Q: What is the target, and where does the design start?

A: The target is the HTH-type transcriptional regulator KmtR from unclassified Streptomyces, possibly one domain of it: MFALLADSTRLHLLWLLAQEEADVGTLSELCAASRTGVSQHLAKLRLAGLVDTRREGRHVVYRLTDGHLRRLVIEALSHADHRVTGAAAHD
The starting antibody Fv, with heavy chain HC and light chain LC each numbered sequentially from 1: VH: EVQLVQSGAEVKKPGASVKVSCKASGFAYNDEPTHWVRQRPGQGLEWIGWIILEDGGTMFDPKFQGKARITVDASISTAYLELSRLRSDDTAVYYCSRENLRYWGQGTLVTVSS VL: AVVMTQTPLSLPVTLGQPASISCKSSQSVEQPFGVIILNWFQQRPGQSPKRLIYLVSVRDSGVPDRFSGSGSGTDFTLKISRVEAEDLGVYYCWQWFQGGGTFGQGTKLEIK

This is the structural model for those sequences.
Amino acid sequence: MFALLADSTRLHLLWLLAQEEADVGTLSELCAASRTGVSQHLAKLRLAGLVDTRREGRHVVYRLTDGHLRRLVIEALSHADHRVTGAAAHD
Amino acid sequence: EVQLVQSGAEVKKPGASVKVSCKASGFAYNDEPTHWVRQRPGQGLEWIGWIILEDGGTMFDPKFQGKARITVDASISTAYLELSRLRSDDTAVYYCSRENLRYWGQGTLVTVSS
Amino acid sequence: AVVMTQTPLSLPVTLGQPASISCKSSQSVEQPFGVIILNWFQQRPGQSPKRLIYLVSVRDSGVPDRFSGSGSGTDFTLKISRVEAEDLGVYYCWQWFQGGGTFGQGTKLEIK
């Protein structure tokens, strides 16, 4: 779990998926990362049970496995990043 | 197929209370915000607040603090908006919405008149 | 609290011409990794709002290519490259920051 969260691109992907489910193309654009690199990170997250997939037409849509994980991601990144954003309160 | 189904229109007198329901079906999560939004006749959208079904956590726009109460019955995946001490300017359509406002209920007209 | 200011409030257009709607936040709403939760909605008369754009620039499924969203910092824009009759209605921006959200006042898109 924690080793998977140590990679900046994987954290960025988890943060995006905590906001909204998305396909690889959308995640690649939002992360400013290659589709191949994003796919490799998503494969690691899927094997670890952190994301699930479904087919929507010709697209594979990724989402966090459950809402408990979604909350943990939001809380973890809010605490870790509060000094960077300058936000007054992150819980 | 995701769906938000709201309770029917209400007609109330000033001073009464109303409780609008929003039943969610087909959603993957119960720990994401369910929002309530008001639209008075001829006016724009106003965010009231949200509730998280799983833990009952809420937040409100300051304008609605003390006026609105949002509750949940997680066992039937239903959120409720309760408005008390109704006045004529509470006449509006009330919407529920989920998944970052992607999905919307059909709206519930609450009419407050003497 | 974050205030969202839309301009213009009324936008008369000629069919087939472009339209542009501005939304400004009273403060930065940027979250970690530069993520901004900013959505655009269309509301036709008598209907529930319909989400068009989320995360500033991502079109929802089924939304025509003529709609696009952009922006950064506090300034955000919805563009319609070629207005069609079915585009008439009211458009709202929406932001979510630190557990709270705000709509803009709305922009009525109407035929000249």
């Amino acid at each position: 779990m924690f080793a998977l969260l140590a990679d900046s691109t994987r954290l960025h992907l988890l943060w995006l998926l905590a906001q909204e489910e998305a396909d690889v193309g959308t995640l690649s654009e939002l992360c400013a990362a290659s589709r191949t690199g994003v796919s490799q990170h998503l494969a690691k997250l899927r094997l670890a049970g952190l994301v699930d997939t479904r087919r929507e037409g010709r697209h594979v849509v990724y989402r966090l496995t459950d809402g408990h994980l979604r909350r943990l991601v939001i809380e973890a990144l809010s605490h870790a990043d509060h000094r960077v954003t300058g936000a007054a309160a992150h819980d | 197929e995701v769906q938000l189904v709201q309770s029917g229109a209400e007609v109330k007198k000033p001073g009464a209370s109303v409780k609008v329901s929003c039943k969610a079906s087909g959603f993957a999560y119960n720990d994401e915000p369910t929002h309530w939004v008001r639209q008075r006749p001829g006016q724009g959208l106003e965010w009231i607040g949200w509730i998280i079904l799983e833990d009952g956590g809420t937040m409100f726009d300051p304008k609605f603090q003390g006026k609105a109460r949002i509750t949940v019955d997680a066992s039937i995946s239903t959120a409720y908006l309760e408005l008390s001490r109704l006045r004529s300017d509470d006449t509006a359509v009330y919407y529920c919405s989920r998944e970052n406002l992607r999905y919307w209920g059909q709206g519930t007209l609450v009419t407050v008149s003497s | 609290a974050v205030v969202m200011t839309q301009t213009p409030l009324s936008l008369p257009v000629t069919l087939g011409q472009p339209a542009s709607i501005s939304c400004k936040s009273s403060q930065s709403v940027e979250q970690p990794f530069g993520v901004i939760i900013l959505n655009w909605f269309q509301q036709r008369p008598g209907q529930s709002p319909k989400r068009l754009i989320y995360l500033v620039s991502v079109r929802d499924s089924g939304v025509p290519d003529r709609f696009s969203g952009s922006g950064s910092g506090t300034d955000f824009t919805l563009k319609i490259s070629r207005v069609e009759a079915e585009d008439l209605g009211v458009y709202y921006c929406w932001q979510w920051f630190q557990g709270g959200g705000t709509f803009g006042q709305g922009t009525k898109l109407e035929i000249k």
Every structure and every verdict on binding here is computed from a modelled interface, not measured.

Q: The first candidate changes HC D55G in CDR-H2, HC E99F in CDR-H3 and LC F33M in CDR-L1. How does it compare with the starting design?

A: It ranks far worse, so the starting design remains the current lead. There, HC D55 forms a salt bridge with target R71, HC E99 makes slight contact with target E20, and LC F33 packs against target L11, H12 and W15. The candidate's pose is too uncertain to show what replaces these contacts. One plausible factor is that glycine cannot supply the negative charge that D55 offers R71, but the three substitutions arrive together and none can be singled out.

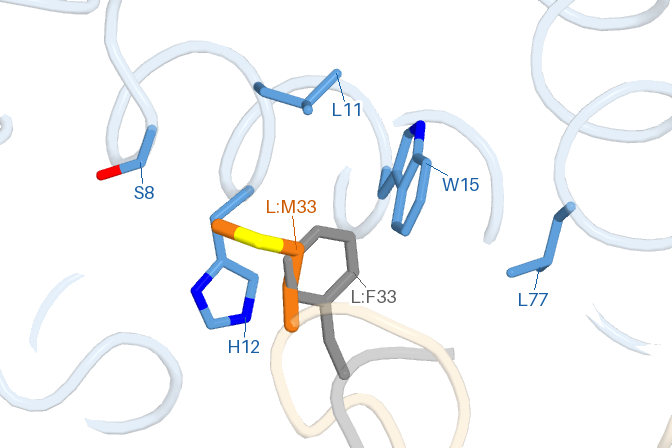
Close-up of LC F33M, with the old side chain in gray, the new one in orange and target residues S8, L11, H12, W15 and L77 in blue. In every panel, a dashed line is a polar contact in that particular model; the text goes by what most predictions agree on, which may be fewer bonds.

Q: What about HC D31N in CDR-H1 with LC L55Q in CDR-L2?

A: This pair is predicted to diminish binding strongly, and neither substitution is kept. In the current lead, the side chain of HC D31 hydrogen-bonds to the backbone of target H68 and the residue packs on G67. LC L55 only grazes target L30. No reliable pose emerges for the candidate. Glutamine's polarity may suit the neighborhood of L30 less well than leucine does, though the contacts cannot divide the blame between the two changes.

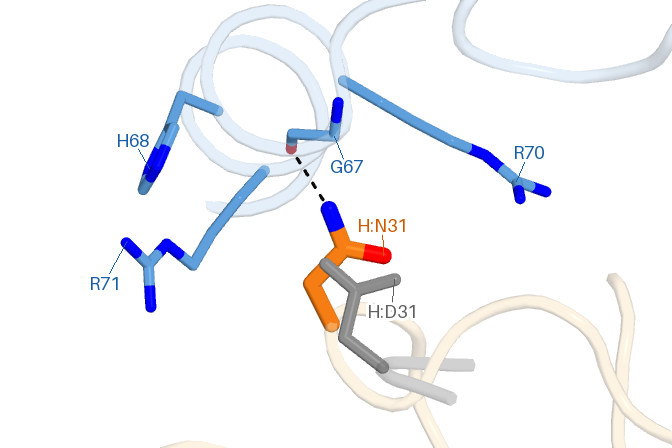
Close-up of HC D31N beside target residues G67, H68, R70 and R71.

Q: Now three LC substitutions: P32R and F33T in CDR-L1, and V58I in CDR-L2.

A: The prediction is harmful by a large margin, and the current lead stands. LC P32 packs on target W15 and makes a backbone hydrogen bond to it. LC F33 covers L11, H12 and W15, while LC V58 sits against T26 and L30. The model gives no trustworthy placement for the new side chains. Threonine is smaller and more polar than phenylalanine, so it probably fills the space beside W15 less well. How much R32 or I58 contributes is unknown.

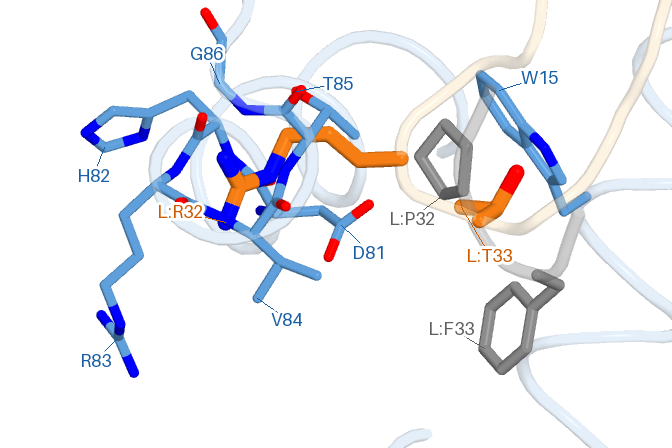
Close-up of LC F33T and P32R, the variant laid onto the earlier design's pose, with target residues W15, D81, H82, R83, V84, T85 and G86.

Q: The next candidate is all HC: Y29S in CDR-H1, with E54F and D55L in CDR-H2.

A: It ranks worse, though not as drastically as the candidates before it, and is dropped. In the current lead, the side chain of HC Y29 hydrogen-bonds to the backbone of target L64, and its ring packs on D66 and G67. HC E54 lies near R71, and HC D55 forms a salt bridge with that same arginine. The candidate's own contacts cannot be read with confidence. Serine is much smaller than tyrosine and has no ring, which may cost surface contact, but the two lost acids near R71 could matter as well.

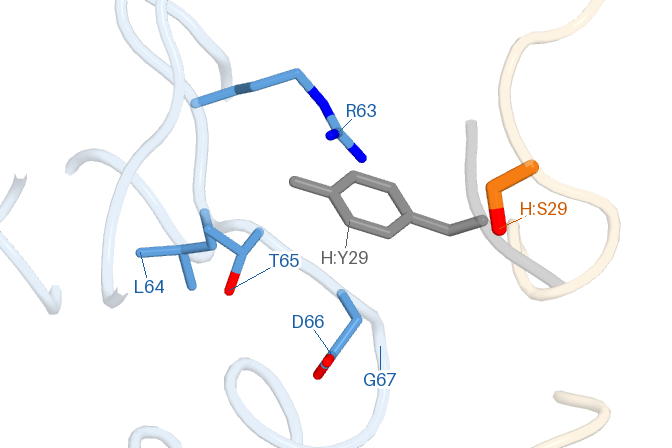
Close-up of HC Y29S with target residues R63, L64, T65, D66 and G67.

Q: How does HC R102L in CDR-H3 fare alongside LC P32K and V35L in CDR-L1?

A: Badly: binding is predicted to drop a long way, so the current lead is unchanged. HC R102 forms a salt bridge with target E21, LC P32 touches W15 through both packing and a backbone hydrogen bond, and LC V35 packs on W15 and L16. With no dependable pose, the fate of these contacts is unclear. Leucine has no charge to pair with E21, a likely part of the loss, but the candidate does not isolate it from the LC changes.

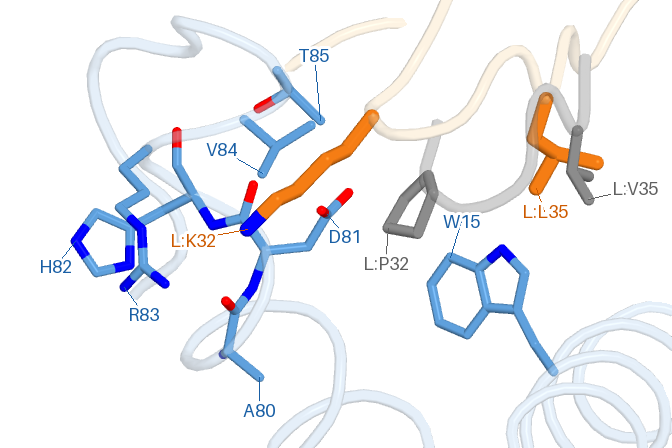
Close-up of LC P32K and V35L, the variant laid onto the earlier design's pose, with target residues W15, A80, D81, H82, R83, V84 and T85.

Q: And HC E32D in CDR-H1, with LC P32K in CDR-L1 and LC Y54S in the framework?

A: This candidate is expected to hurt binding severely and is set aside. HC E32 has only marginal contact with target R70, and aspartate keeps its negative charge. LC P32 and Y54 do more in the current lead, meeting W15 and E20 respectively. Again, the modelled complex is too uncertain to give new contacts. A charged lysine may sit poorly against the aromatic W15, although the loss of the Y54 ring is an equally open explanation.

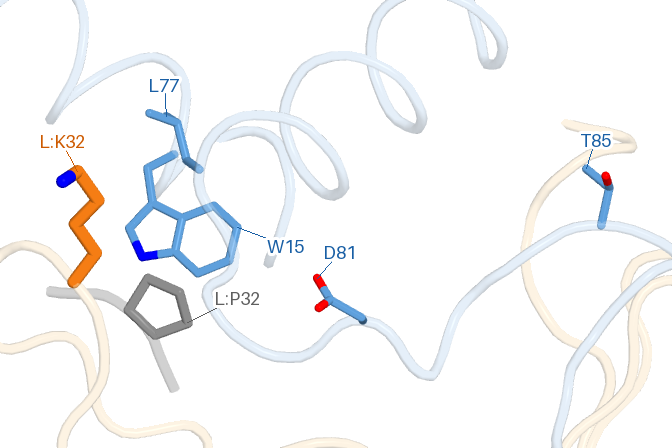
Close-up of LC P32K with target residues W15, L77, D81 and T85.

Q: Consider HC A28P in CDR-H1, HC E99Q in CDR-H3 and LC Q31G in CDR-L1.

A: Binding is predicted to be boosted by a large margin, so all three substitutions carry forward into a new current lead. HC A28 merely brushes target R63, whereas P28 packs on R54. HC Q99 lies close to both E20 and E21, where E99 had slight contact with E20 alone. LC Q31 packs on W15, a contact G31 gives up. The whole pose shifts: HC Y29 moves from G67 to R63, and HC L53 now packs on G67 and R71. Removing a negative charge beside two target acids may help, but the gain belongs to the set of three.

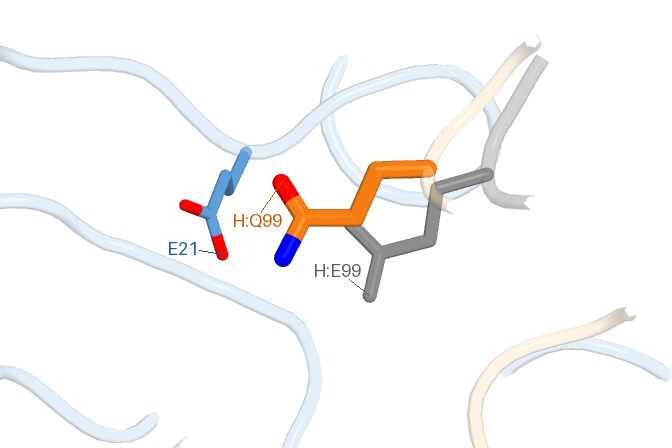
Close-up of HC E99Q with target residue E21.

Q: On that new lead, what happens with HC G56Y in CDR-H2 and HC R102L in CDR-H3?

A: The pair ranks worse, and the lead keeps G56 and R102. G56 has no lasting contact with the target, while Y56 gains a hydrogen bond to H68 and packs on H68 and R71. Meanwhile HC L53 loses its packing on R71, and L102 gives up the slight contact R102 has with target E21. Losing a positive charge near that acid may outweigh what the tyrosine adds, but the two effects are not separated.

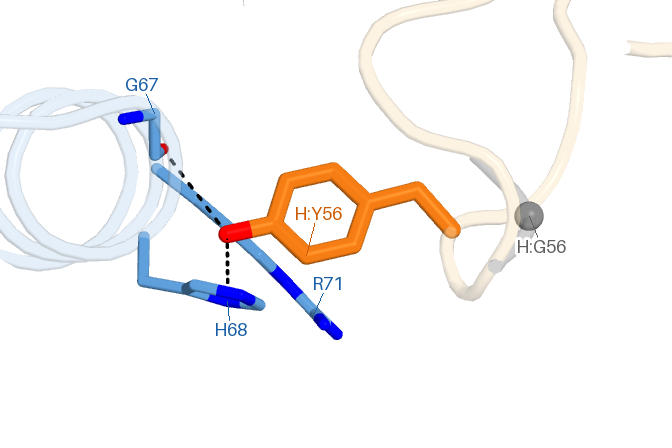
Close-up of HC G56Y with target residues G67, H68 and R71.

Q: Next come HC I52A and L53I, both in CDR-H2, with LC P32L in CDR-L1.

A: Predicted binding falls sharply, and none of the three is retained. HC I52 packs on target R71, and HC L53 on G67, H68 and R71; A52 and I53 hold no stable contact. LC L32 looks better on paper, keeping W15 and L77 while adding D81 and a backbone hydrogen bond to W15. In the shifted pose HC R102 gains a salt bridge with E21 but sits close to the like-charged R54, and HC N100 loses its hydrogen bond to the backbone of Q19. Alanine's smaller side chain may explain part of the CDR-H2 loss.

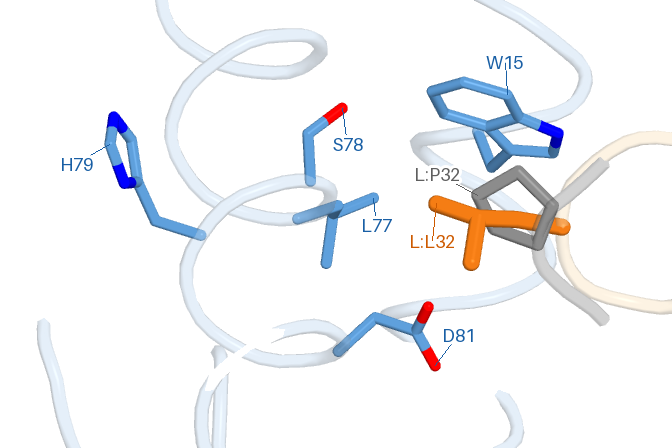
Close-up of LC P32L with target residues W15, L77, S78, H79 and D81.

Q: What do HC P28E and Y29F in CDR-H1 do, together with LC F33N in CDR-L1?

A: They are predicted to be very harmful together, so the current lead holds. In it, HC P28 packs on target R54, HC Y29 on R54 and R63, and LC F33 on L11, H12 and W15. The candidate yields no pose firm enough to interpret. Glutamate's charge ought to suit R54, so charge at position 28 does not explain the result. The polar N33 in place of an aromatic ring beside W15 is a likelier problem, though not a proven one.

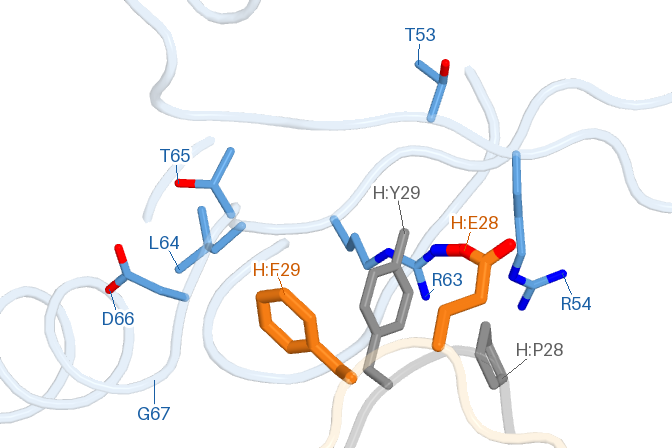
Close-up of HC Y29F and P28E with target residues T53, R54, R63, L64, T65, D66 and G67.

Q: How about HC P28F in CDR-H1 with LC G101S in CDR-L3?

A: The candidate ranks better, and both substitutions join the current lead. HC F28 packs on target R63 and T65 instead of R54. Nearby, HC Y29 packs on G67 rather than R63, HC D31 gains a salt bridge with R70, and HC R102 gains one with E21. The price is HC L53's packing on G67 and R71. LC position 101 has no steady target contact before or after. Phenylalanine's larger ring may offer the target more surface, but the pair is not tested apart.

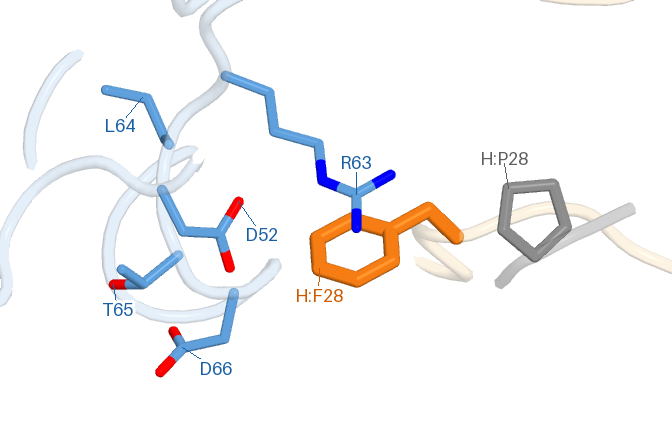
Close-up of HC P28F, the old binder laid onto the new pose, with target residues D52, R63, L64, T65 and D66.

Q: With F28 and S101 in place, try HC D31N in CDR-H1 plus LC W96F and Q98G in CDR-L3.

A: Together they look harmless: the candidate ranks about level with the current lead, which is kept. HC D31 packs on target G67 and forms a salt bridge with R70. N31 loses the salt bridge but keeps G67 and hydrogen-bonds to its backbone, which may compensate. LC F96 gives up W96's packing on D91, and G98 gains only a light touch on H90. D31N also appears in an earlier candidate that fares far worse, but there it comes with L55Q and on a different lead.

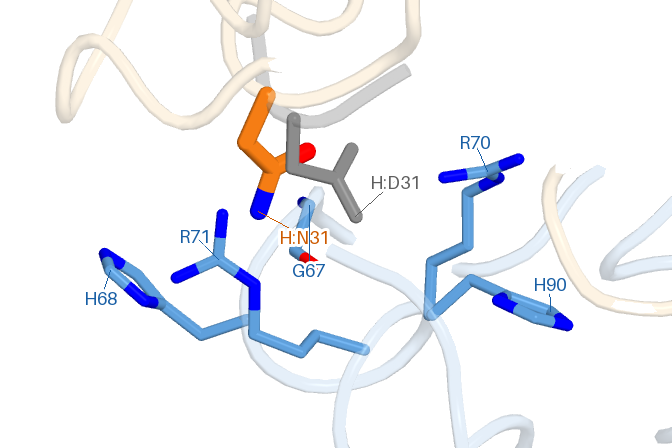
Close-up of HC D31N with target residues G67, H68, R70, R71 and H90.

Q: Keep LC W96F and Q98G, but pair them with HC G57R in CDR-H2 instead.

A: No real change is predicted, and the current lead stays. HC G57 does not contact the target, while R57 forms a salt bridge with target E75. LC F96 again loses the packing on D91, and G98 just reaches D91. The new charge pair may offset the lost aromatic contact, or both may matter little; the ranking cannot say which.

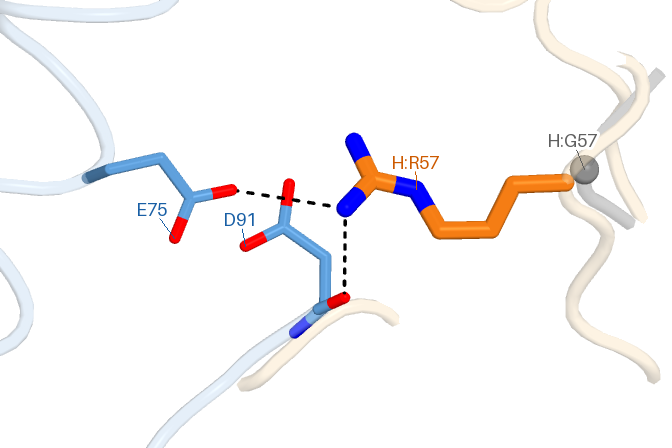
Close-up of HC G57R with target residues E75 and D91.

Q: And HC G57R with LC W96F, leaving LC Q98 alone?

A: This too ranks roughly even with the current lead and is not adopted. R57 again pairs with target E75, but it also lies near R71, whose like charge may cancel some of the benefit. LC F96 loses the D91 contact as before. Restoring Q98 makes no noticeable difference from the previous candidate, so that position appears to matter little here.

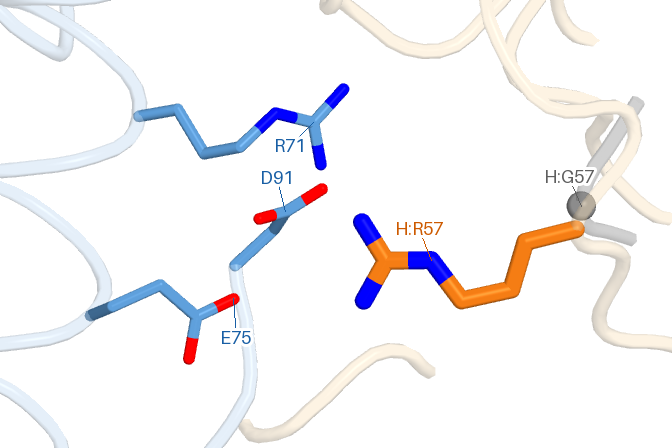
Close-up of HC G57R with target residues R71, E75 and D91.

Q: What if both substitutions are in LC: S57T in CDR-L2 and Q98G in CDR-L3?

A: The effect is expected to be neutral, and the lead is unchanged. LC S57 has no stable target contact, and T57 only skims L30. LC position 98 has none with either residue. With so little touching the target, a flat result is unsurprising.

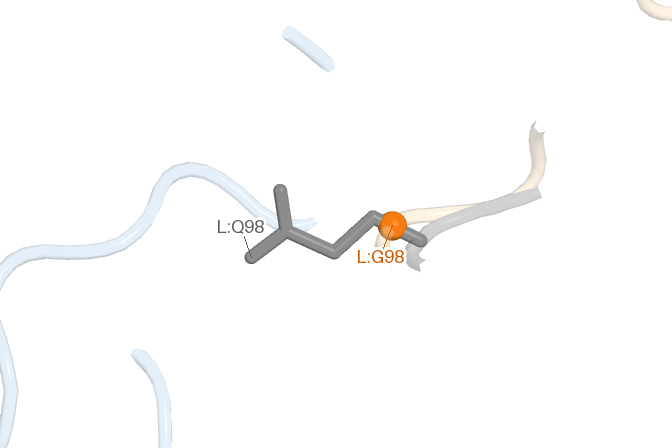
Close-up of LC Q98G, with no target residue close enough to be drawn.

Q: Combine HC G57R with LC Q98G.

A: Neither help nor harm is predicted, so the lead remains as it is. Here HC R57 sits near the like-charged target R71 without the salt bridge to E75. LC G98 comes only just within reach of A88, and LC L55 loses its packing on L30. These losses might suggest a poorer rank; the contacts do not explain why it holds steady.

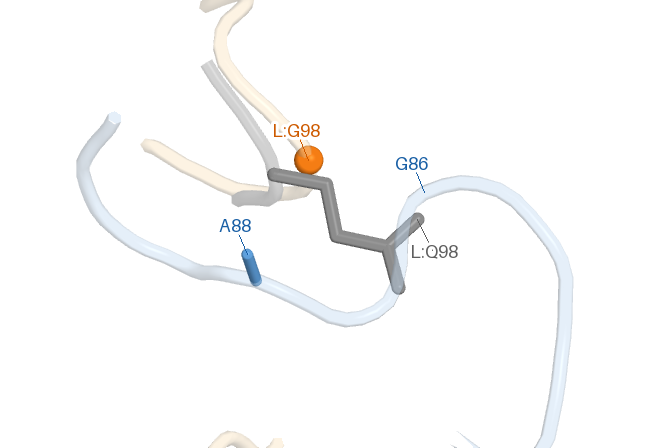
Close-up of LC Q98G with target residues G86 and A88.

Q: Now three HC substitutions: N30D and D31N in CDR-H1, and G57R in CDR-H2.

A: The candidate ranks about the same as the current lead, so nothing is carried over. HC position 30 has no steady target contact as asparagine or aspartate. N31 once more exchanges the salt bridge with target R70 for a hydrogen bond to the backbone of G67, while keeping its packing there. R57 lies near R71. The repeated result suggests that a polar amide can stand in for the acid at position 31 in this lead.

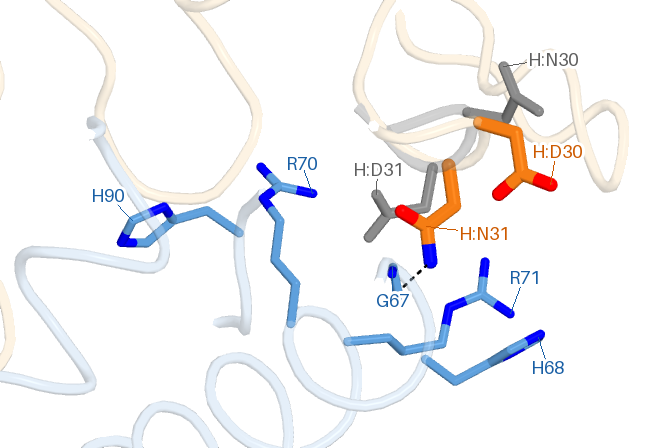
Close-up of HC D31N and N30D with target residues G67, H68, R70, R71 and H90.

Q: What of HC T58H and M59E in CDR-H2 with LC P32L in CDR-L1?

A: Binding is predicted to suffer badly, and all three are rejected. HC positions 58 and 59 have no steady target contact before or after. LC L32 again keeps W15 and L77 and adds D81 and a backbone hydrogen bond to W15. In HC, F28 loses R63 and T65, and D31 swaps its salt bridge with R70 for packing on R71, while F27 picks up R63. The lost CDR-H1 contacts may contribute, but what disturbs them is not clear from the contacts.

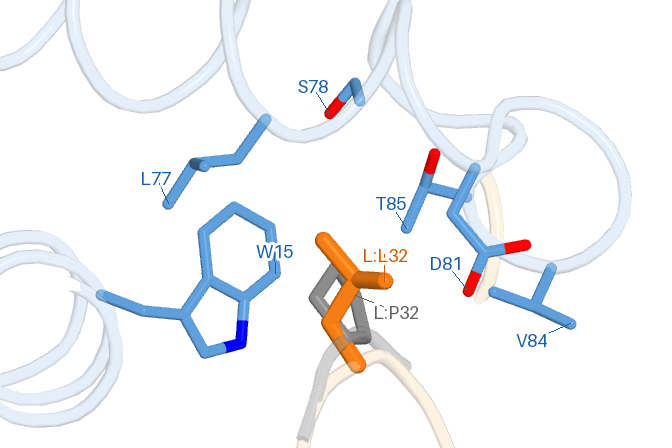
Close-up of LC P32L with target residues W15, L77, S78, D81, V84 and T85.

Q: Which design ends up as the overall best?

A: It is the lead set by HC P28F and LC G101S. Relative to the start it carries HC A28F and E99Q and LC Q31G and G101S, and it is predicted to bind far better, with a confident modelled interface.
The best design, HC and LC: VH: EVQLVQSGAEVKKPGASVKVSCKASGFFYNDEPTHWVRQRPGQGLEWIGWIILEDGGTMFDPKFQGKARITVDASISTAYLELSRLRSDDTAVYYCSRQNLRYWGQGTLVTVSS VL: AVVMTQTPLSLPVTLGQPASISCKSSQSVEGPFGVIILNWFQQRPGQSPKRLIYLVSVRDSGVPDRFSGSGSGTDFTLKISRVEAEDLGVYYCWQWFQGGSTFGQGTKLEIK

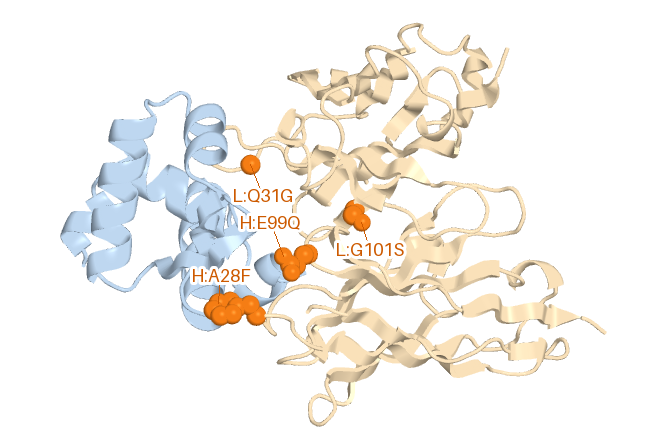
The whole final complex, with the target in pale blue, the binder in pale orange and the side chains that differ from the start as orange spheres.

Q: So what does this target want from a binder?

A: The predictions favor two kinds of contact. On LC, P32, F33 and V35 form a mostly hydrophobic patch around target L11, W15, L16 and L77, with V58 and L55 extending it to L30. An aromatic side chain at 33 looks valuable: methionine, threonine and asparagine all appear in candidates that rank far worse. Proline at 32 also looks worth keeping, since arginine, lysine and leucine share that fate. Each of those changes has companions, so the evidence is consistent rather than conclusive.

On HC, a large aromatic at 28 is favored beside target R63 and T65, and Y29 is best left alone, as both serine and phenylalanine there occur in poorer candidates. R102 suits the acidic E21; both candidates that replace it with leucine rank worse. N100 hydrogen-bonds to E20 and the backbone of Q19 but is never varied. Position 99 sits near the same acids, where neutral glutamine belongs to a much improved set. At 31, aspartate or asparagine appears acceptable in the best design.

Some places offer little leverage. HC G57R, LC W96F and LC Q98G leave the ranking about where it was in every combination tried, even when a salt bridge appears or a contact disappears. The advice the predictions favor is to protect the hydrophobic LC patch and the basic residue facing E21, avoid polar replacements at LC F33, and not assume that an added contact means better binding: HC G56Y and LC P32L both gain contacts in candidates that rank worse.